The starting design is a 79-residue helical minibinder set against a bacterial DUF6883 domain-containing protein. Each of its helices touches the target, as does its C-terminal tail, and many of its acidic side chains face target lysines and arginines.

Target sequence: MKDKKMPTHNSCLIGANRAKTDTRKFTEYALNPNHSVGGDKARVFESALGYNQSNYHGLLHQIRQGVMNNTPVPGKINKFGARYTVDIPVSGPKGGAIVRTGWIYRPGSQVPELTTLFVK

Starting binder sequence: QIRRRRAIYSRSTLEIVLNIAKKFLKSREGRLLSPKEREEARELIKELERLLSSKKSVSELQNEFDEVITWLLEIMGAR

Co-folded model of the target and the binder:
């Protein structure tokens, strides 16, 4: 038997390398301090990490990489799809934090789509 | 921490969320939702209205409310 135990490996969301990350989730929601419902998220992203609407590409890149490299946690499932969260360590101009990201597989899809993100 | 504090919804809180969700769909931010997200939000608003009109008490429906509320808040970008 030549079977070796693999080194620890991170399982990730199926389809993570094709995950949909609409930039409007960053610019219009998570990083928009004037968002009518979620504006407080933007304040925390800026105070904890130093990310805002003008420099968000570094955050976006880390989320796209992090969804492929961190273990998902199953969430609610209903007729709209199956949700998962992925906690991603992020570094920014003002320091590091864990960003909780939310994802959904819509019915019939194997490609996860970003639904939300906020500093944990 | 007491789990009740995180899962308990009062009728007034539920009605506030319902009104916020309806206003959100008419807002600029709401119009930027994908068609699927908009459809989901509309269905969740209808379900929330149905639950609030139920003969069952709000305390009896806490799990049902939690499912609708958490999904709706994620769509709106509040969570």

Binder helices 1 and 2 lie against the target's Glu28, His35 and Val37. Helix 3 forms salt bridges with target Lys25, Lys79 and Arg106 and rests on Phe80. Helix 4 meets the target strands carrying Lys76 and Arg83, while the tail's backbone hydrogen-bonds to target Lys41 and Thr116.

All structures here are predicted, and every effect on binding is computed from them rather than measured. Each step makes one replacement in the best design so far, called the reference.

Q: What does R3Y do in the binder's N-terminal loop?

A: It brings a predicted gain, and the variant becomes the reference. Neither the old arginine nor the new tyrosine keeps a steady hold on the target. The replacement removes a positive charge and adds an aromatic ring, but the contacts do not explain the improvement.

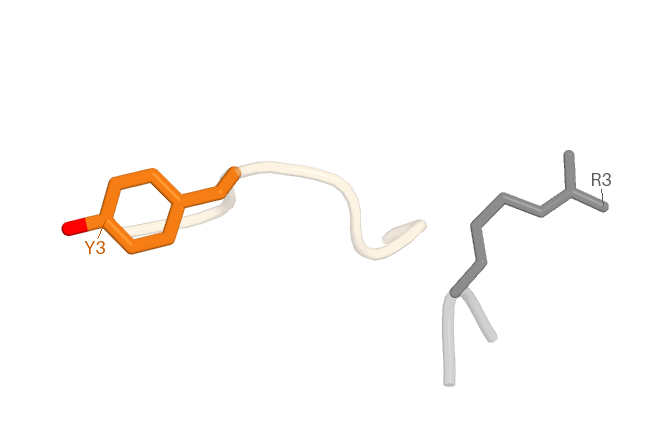
R3Y, with the old binder laid onto the new pose, has the old side chain gray and the new one orange, and no target residue (blue in close-ups) near enough to draw. Only one of the repeated predictions is pictured each time, with dashes for its possible hydrogen bonds; the text follows the consensus of the predictions, so the two can differ.

Q: How does the design fare with K36N, in helix 3?

A: The result is a predicted loss, so Lys36 stays. Asparagine still lies against target Arg106, as lysine does. Elsewhere, binder Arg79 gains a backbone hydrogen bond to target Thr116, but target Lys76 loses its salt bridge with binder Asp66 and its packing with binder Thr70. The shorter side chain may shift how the binder sits, at a cost to helix 4.

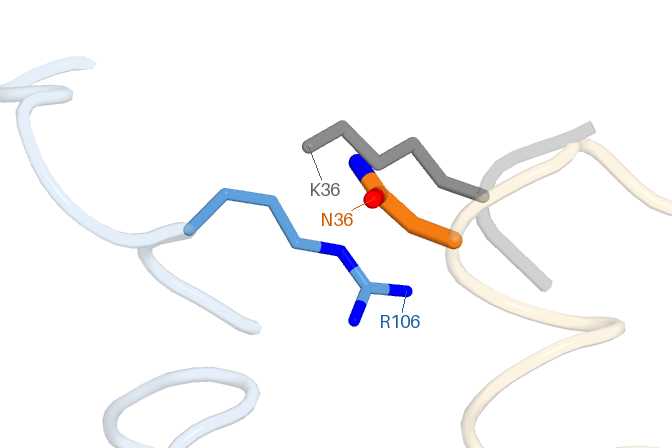
K36N is shown beside target Arg106.

Q: What happens with W71H, in helix 4?

A: A large predicted loss follows, and the reference is unchanged. Binder Trp71 spreads across target Lys76, Asn78, Phe80, Arg83 and Ile104, whereas the histidine variant cannot be placed on the target with confidence. A smaller, more polar ring may be a poor match for this mixture of hydrophobic and basic side chains.

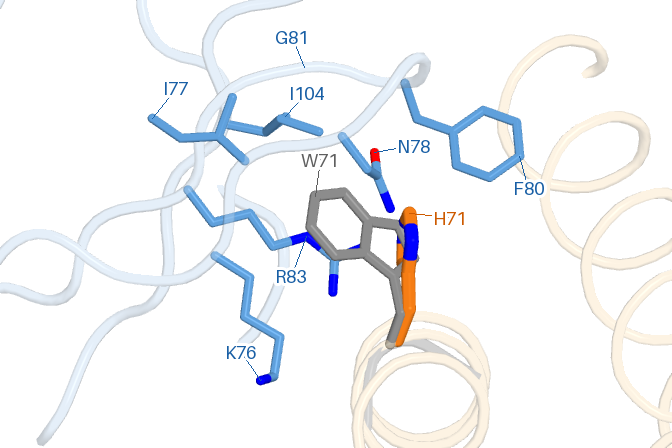
W71H is laid onto the earlier pose, among target residues including Lys76, Asn78, Phe80, Arg83 and Ile104.

Q: What is the effect of A78D, in the binder's tail?

A: This is a large predicted loss, and alanine is kept. Binder Ala78 only grazes target Tyr29 and Val37, and with aspartate there is no reliable model of the complex. A carboxylate is costly to take out of water, which may make it unwelcome beside these largely nonpolar groups.

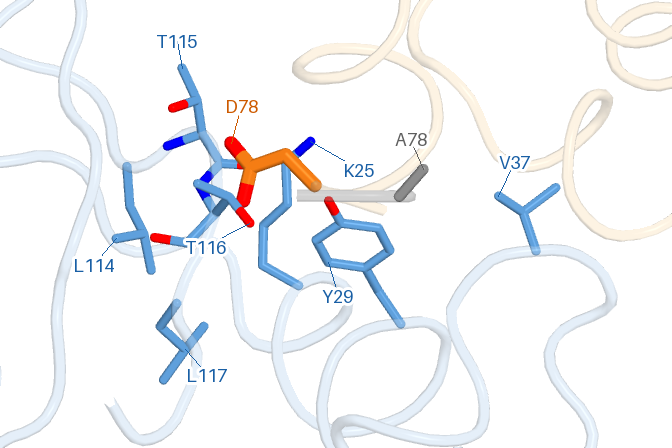
A78D is overlaid on the earlier pose, near target Lys25, Tyr29, Val37 and Leu114 through Leu117.

Q: What comes of E74D, which shortens an acidic side chain in helix 4?

A: The predicted loss is large, so glutamate remains. In the reference, binder Glu74 packs and forms a salt bridge with target Arg83, hydrogen-bonds to Thr115, touches Thr116 and makes a backbone hydrogen bond to Tyr29. The aspartate variant's placement is uncertain. Since the charge is preserved, reach is the likely issue: one methylene less may leave the carboxylate short of its partners.

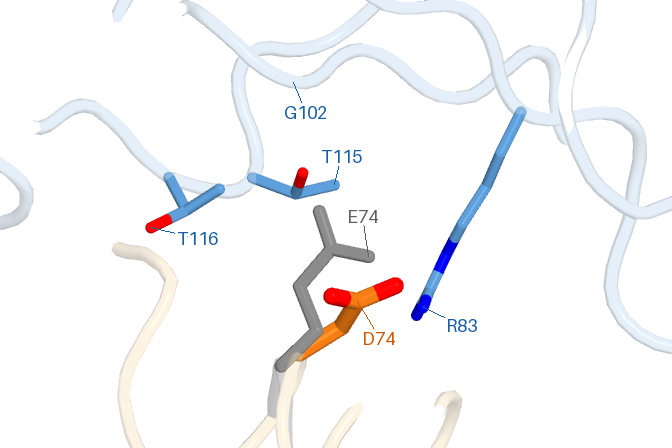
E74D is set on the earlier pose with target Arg83, Gly102, Thr115 and Thr116.

Q: How does the design respond to A78L in the tail?

A: It shows a large predicted loss, and the replacement is dropped. Where alanine lightly brushes target Tyr29 and Val37, leucine leaves the binder without a dependable pose. With both an acidic and a hydrophobic replacement faring badly, size may matter more here than polarity.

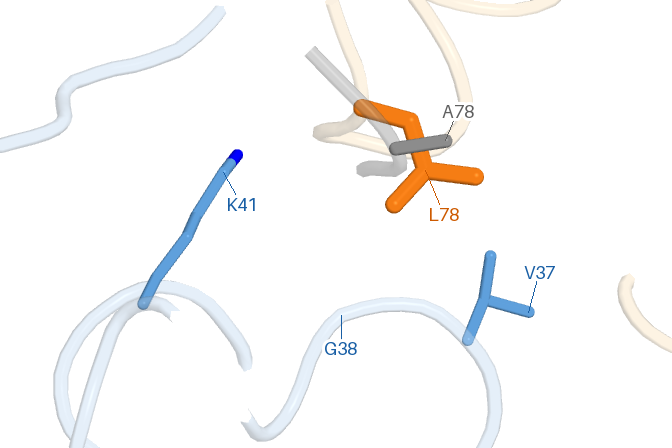
A78L appears with target Val37, Gly38 and Lys41.

Q: What does W71R do in helix 4?

A: It causes a large predicted loss and is not carried forward. The tryptophan's broad packing gives way to a complex that cannot be modelled confidently. Arginine would bring a positive charge close to target Lys76 and Arg83, so repulsion is a plausible cause.

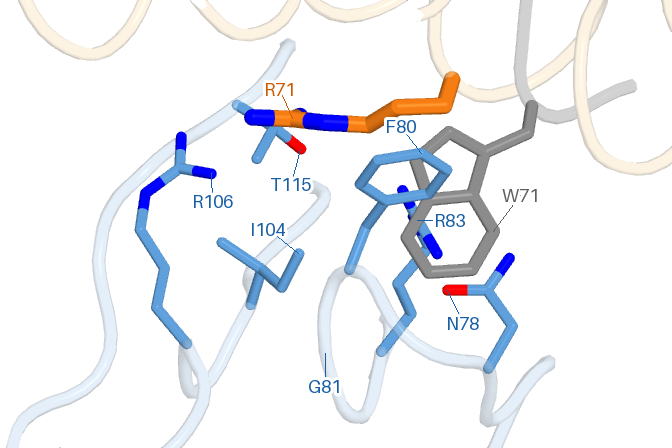
W71R is drawn with target residues including Asn78, Phe80, Arg83, Ile104 and Arg106.

Q: What does W71P do at the same position?

A: It gives a large predicted gain, making R3Y/W71P the reference. Of the tryptophan's partners on the target, proline keeps only Arg83, and contacts shift elsewhere. Binder Phe24 now packs against target Tyr29, binder Glu29 makes a backbone hydrogen bond to that tyrosine, and binder Glu40 hydrogen-bonds to target Asn78. In exchange, binder Glu43 loses its salt bridge to target Lys79, binder Leu44 leaves target Phe80, and binder Glu74 stops packing against target Arg83, though their salt bridge survives.

Proline often disturbs helices because it lacks a backbone amide hydrogen. Here its compact, nonpolar ring, perhaps with a local bend, may let the rest of the binder settle into a better fit.

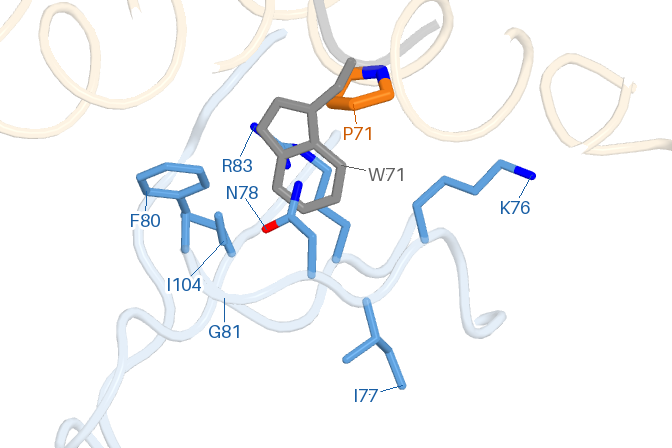
W71P is shown among target residues including Lys76, Asn78, Phe80, Arg83 and Ile104.

Q: What follows from E74K, a charge reversal in helix 4?

A: A large predicted loss keeps Glu74 in place. The glutamate forms a salt bridge with target Arg83, hydrogen-bonds to Thr115 and lies against Thr115 and Thr116. No trustworthy pose emerges with lysine. Taken with E74D, this suggests that the site needs both a negative charge and the length to deliver it.

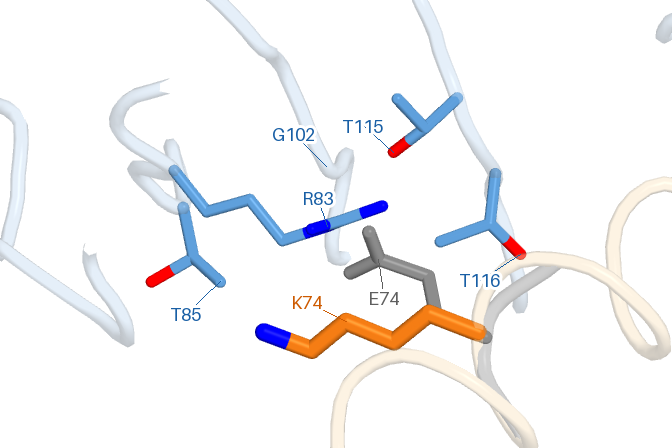
E74K is laid onto the earlier pose beside target Arg83, Thr85, Gly102, Thr115 and Thr116.

Q: How does K36R, in helix 3, compare with the reference?

A: Predicted binding is about the same, and the reference stands. The new arginine rests against target Arg106 just as the lysine does. Both are long and positively charged, so they probably offer a similar surface.

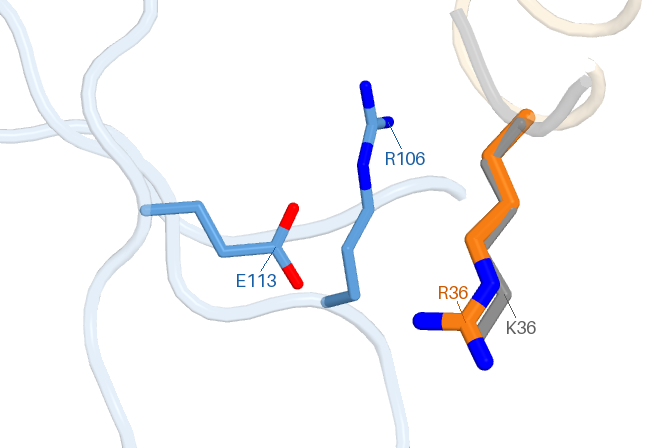
K36R appears with target Arg106 and Glu113.

Q: What happens with I2M, in the N-terminal loop?

A: There is no appreciable predicted change, so Ile2 is retained. Neither isoleucine nor methionine makes lasting contact with the target, which fits a neutral exchange of hydrophobic side chains away from the interface.

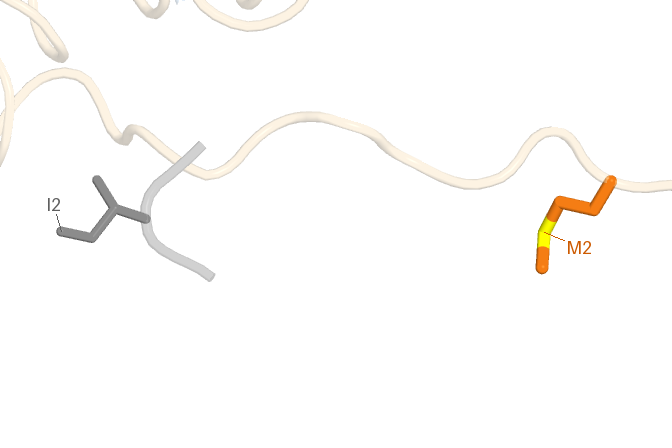
I2M is shown with the old binder laid onto the new pose and no target residue close enough to draw.

Q: What is the effect of R5E, in the same loop?

A: The prediction stays about level, and Arg5 remains. This binder position has no steady target partner with either charge. Removing positive charge from the loop therefore does not seem to be enough in itself to improve the design.

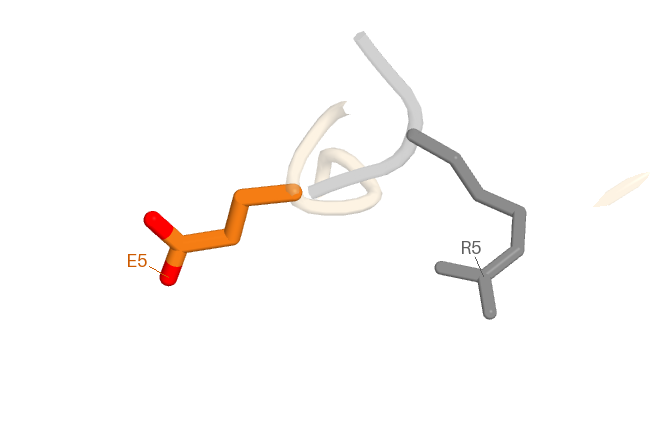
R5E is shown with the old binder overlaid on the new pose, with no target residue in drawing range.

Q: How does the design fare with E67F, in helix 4?

A: It takes a large predicted loss, and glutamate is kept. Binder Glu67 lies along target Lys76 and forms a salt bridge with it, while the phenylalanine variant has no convincing placement. A ring could pack against the lysine's carbon chain but cannot replace the ion pair, which may be what counts.

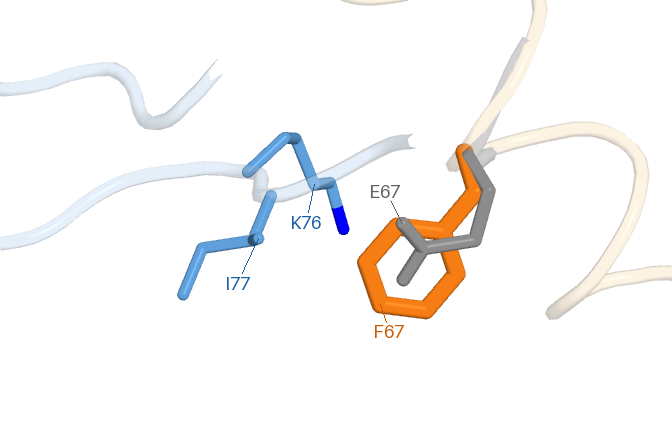
E67F is set on the earlier pose next to target Lys76 and Ile77.

Q: What comes of R79W, at the binder's C-terminus?

A: Neither a gain nor a loss is predicted, so Arg79 stays. Tryptophan preserves the backbone hydrogen bonds to target Lys41 and Thr116 and adds packing against Phe118. This position seems to work mainly through its backbone, and the added contact brings no evident benefit.

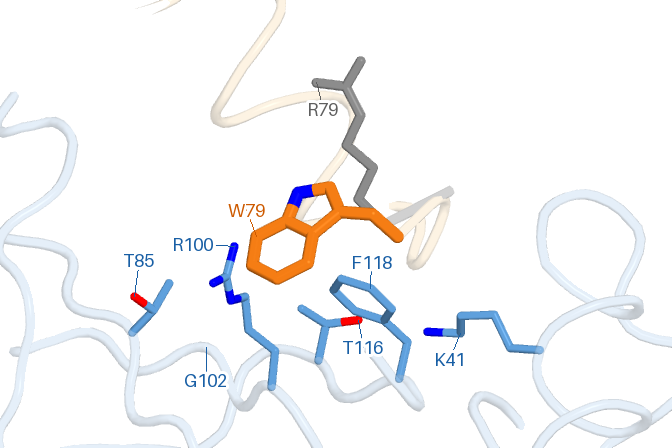
R79W is drawn with target residues including Lys41, Arg100, Thr116 and Phe118.

Q: What does P71K do in helix 4?

A: The outcome is a large predicted loss, and proline is retained. Binder Pro71 sits against target Arg83, but with lysine the binder's position becomes uncertain. As with arginine at this site, a positive charge is probably ill suited to the basic target surface.

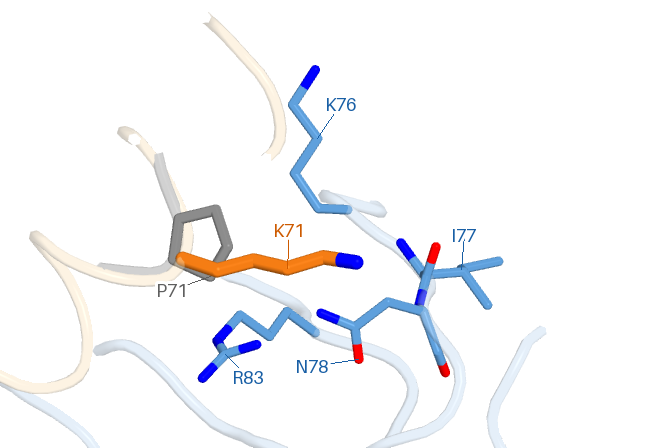
P71K is overlaid on the earlier pose with target Lys76, Ile77, Asn78 and Arg83.

Q: What follows from K36E, a charge reversal in helix 3?

A: Predicted binding is essentially unchanged, and the reference keeps Lys36. Glutamate packs against target Arg106 as lysine does, with no salt bridge appearing despite the opposite charges. Lysine, arginine and glutamate all serve while asparagine does worse, which points to length more than charge.

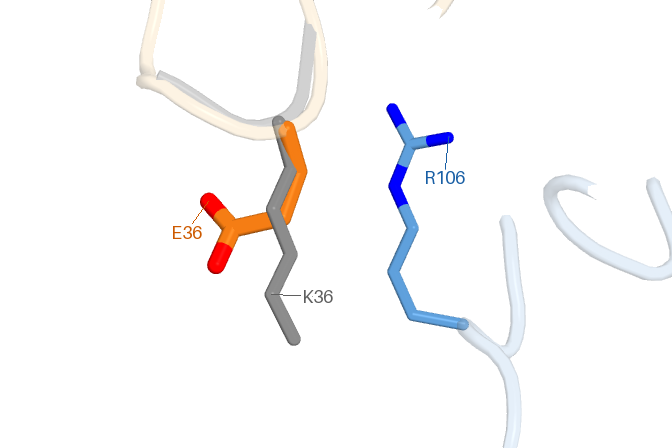
K36E is shown next to target Arg106.

Q: What happens with L33F, in the loop between helices 2 and 3?

A: A large loss is predicted, so leucine stays. Both side chains lie against target Tyr29, but in the variant binder Met76 loses its packing with target Val37. The bulkier ring may nudge the binder out of position, although this modest change in contacts does not fully explain so large an effect.

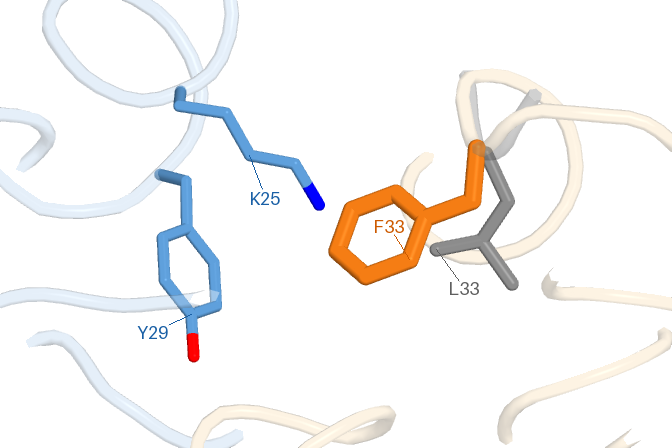
L33F appears with target Lys25 and Tyr29.

Q: How does the design respond to E43R, in helix 3?

A: The replacement produces a large predicted loss and is discarded. Binder Glu43 rests on target Phe80, and the arginine variant cannot be positioned reliably. Although the glutamate has no salt bridge in the reference, target Lys79 is nearby and may repel an incoming positive charge.

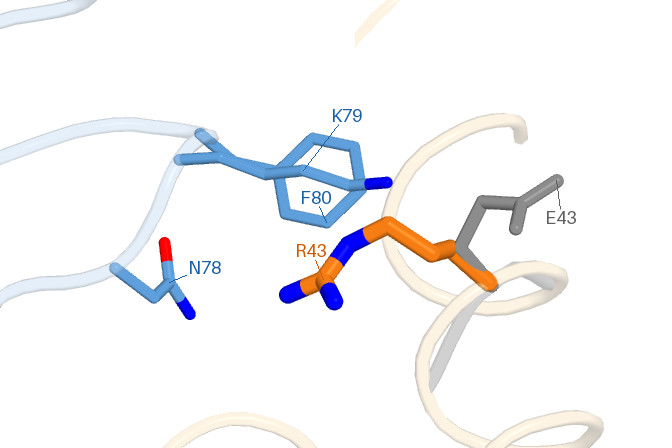
E43R is laid onto the earlier pose beside target Asn78, Lys79 and Phe80.

Q: What does A78L do in the tail, now that the binder carries Pro71?

A: It gives a predicted loss, and Ala78 is kept. Leucine turns alanine's glancing touch on target Val37 into real packing, and binder Ile20 also reaches that valine, but binder Met76 loses contact with it. The larger side chain may crowd out a better arrangement.

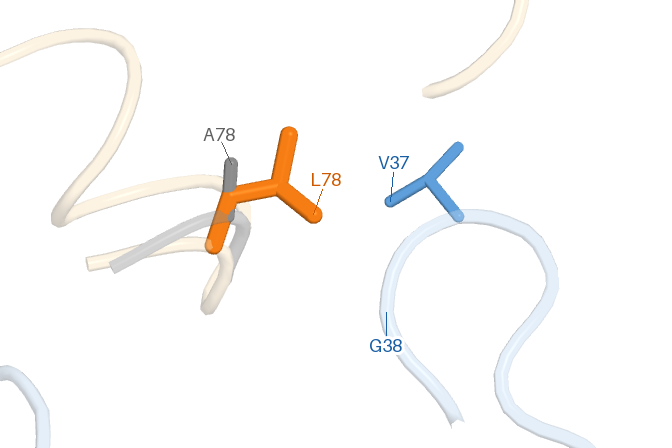
A78L is shown with target Val37 and Gly38.

The best design overall is R3Y/W71P, which has a confidently modelled interface and a large predicted gain over the start.

Final binder sequence: QIYRRRAIYSRSTLEIVLNIAKKFLKSREGRLLSPKEREEARELIKELERLLSSKKSVSELQNEFDEVITPLLEIMGAR

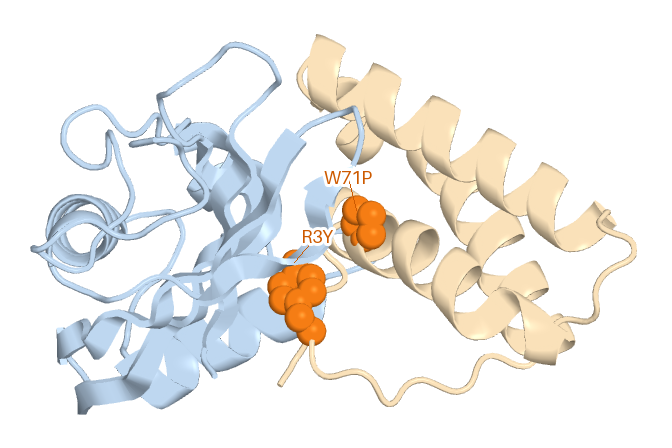
The whole final complex is shown with the target pale blue, the binder pale orange and the side chains that differ from the start as orange spheres.

Against this target, the predictions favor a binder that meets basic side chains with well-placed acids. The clearest case is binder Glu74, which reaches target Arg83 and Thr115 and tolerates neither shortening nor charge reversal. Glutamate is also favored at binder position 67, facing target Lys76, and at 43, against target Phe80. Binder Arg28, Glu37, Glu40 and Asp66 supply further salt bridges, and Phe24 and Met76 add packing, though no step tests them directly.

Fit appears to matter more than bulk. In the binder, the predictions favor compact proline at 71, alanine at 78, leucine at 33 and a long side chain of either charge at 36. Tyr3 helps for no visible reason, while positions 2, 5 and 79 tolerate the replacements tried. The changes to avoid are positive charge at 43, 71 or 74, histidine at 71, asparagine at 36, phenylalanine at 33 or 67, and larger side chains at 78.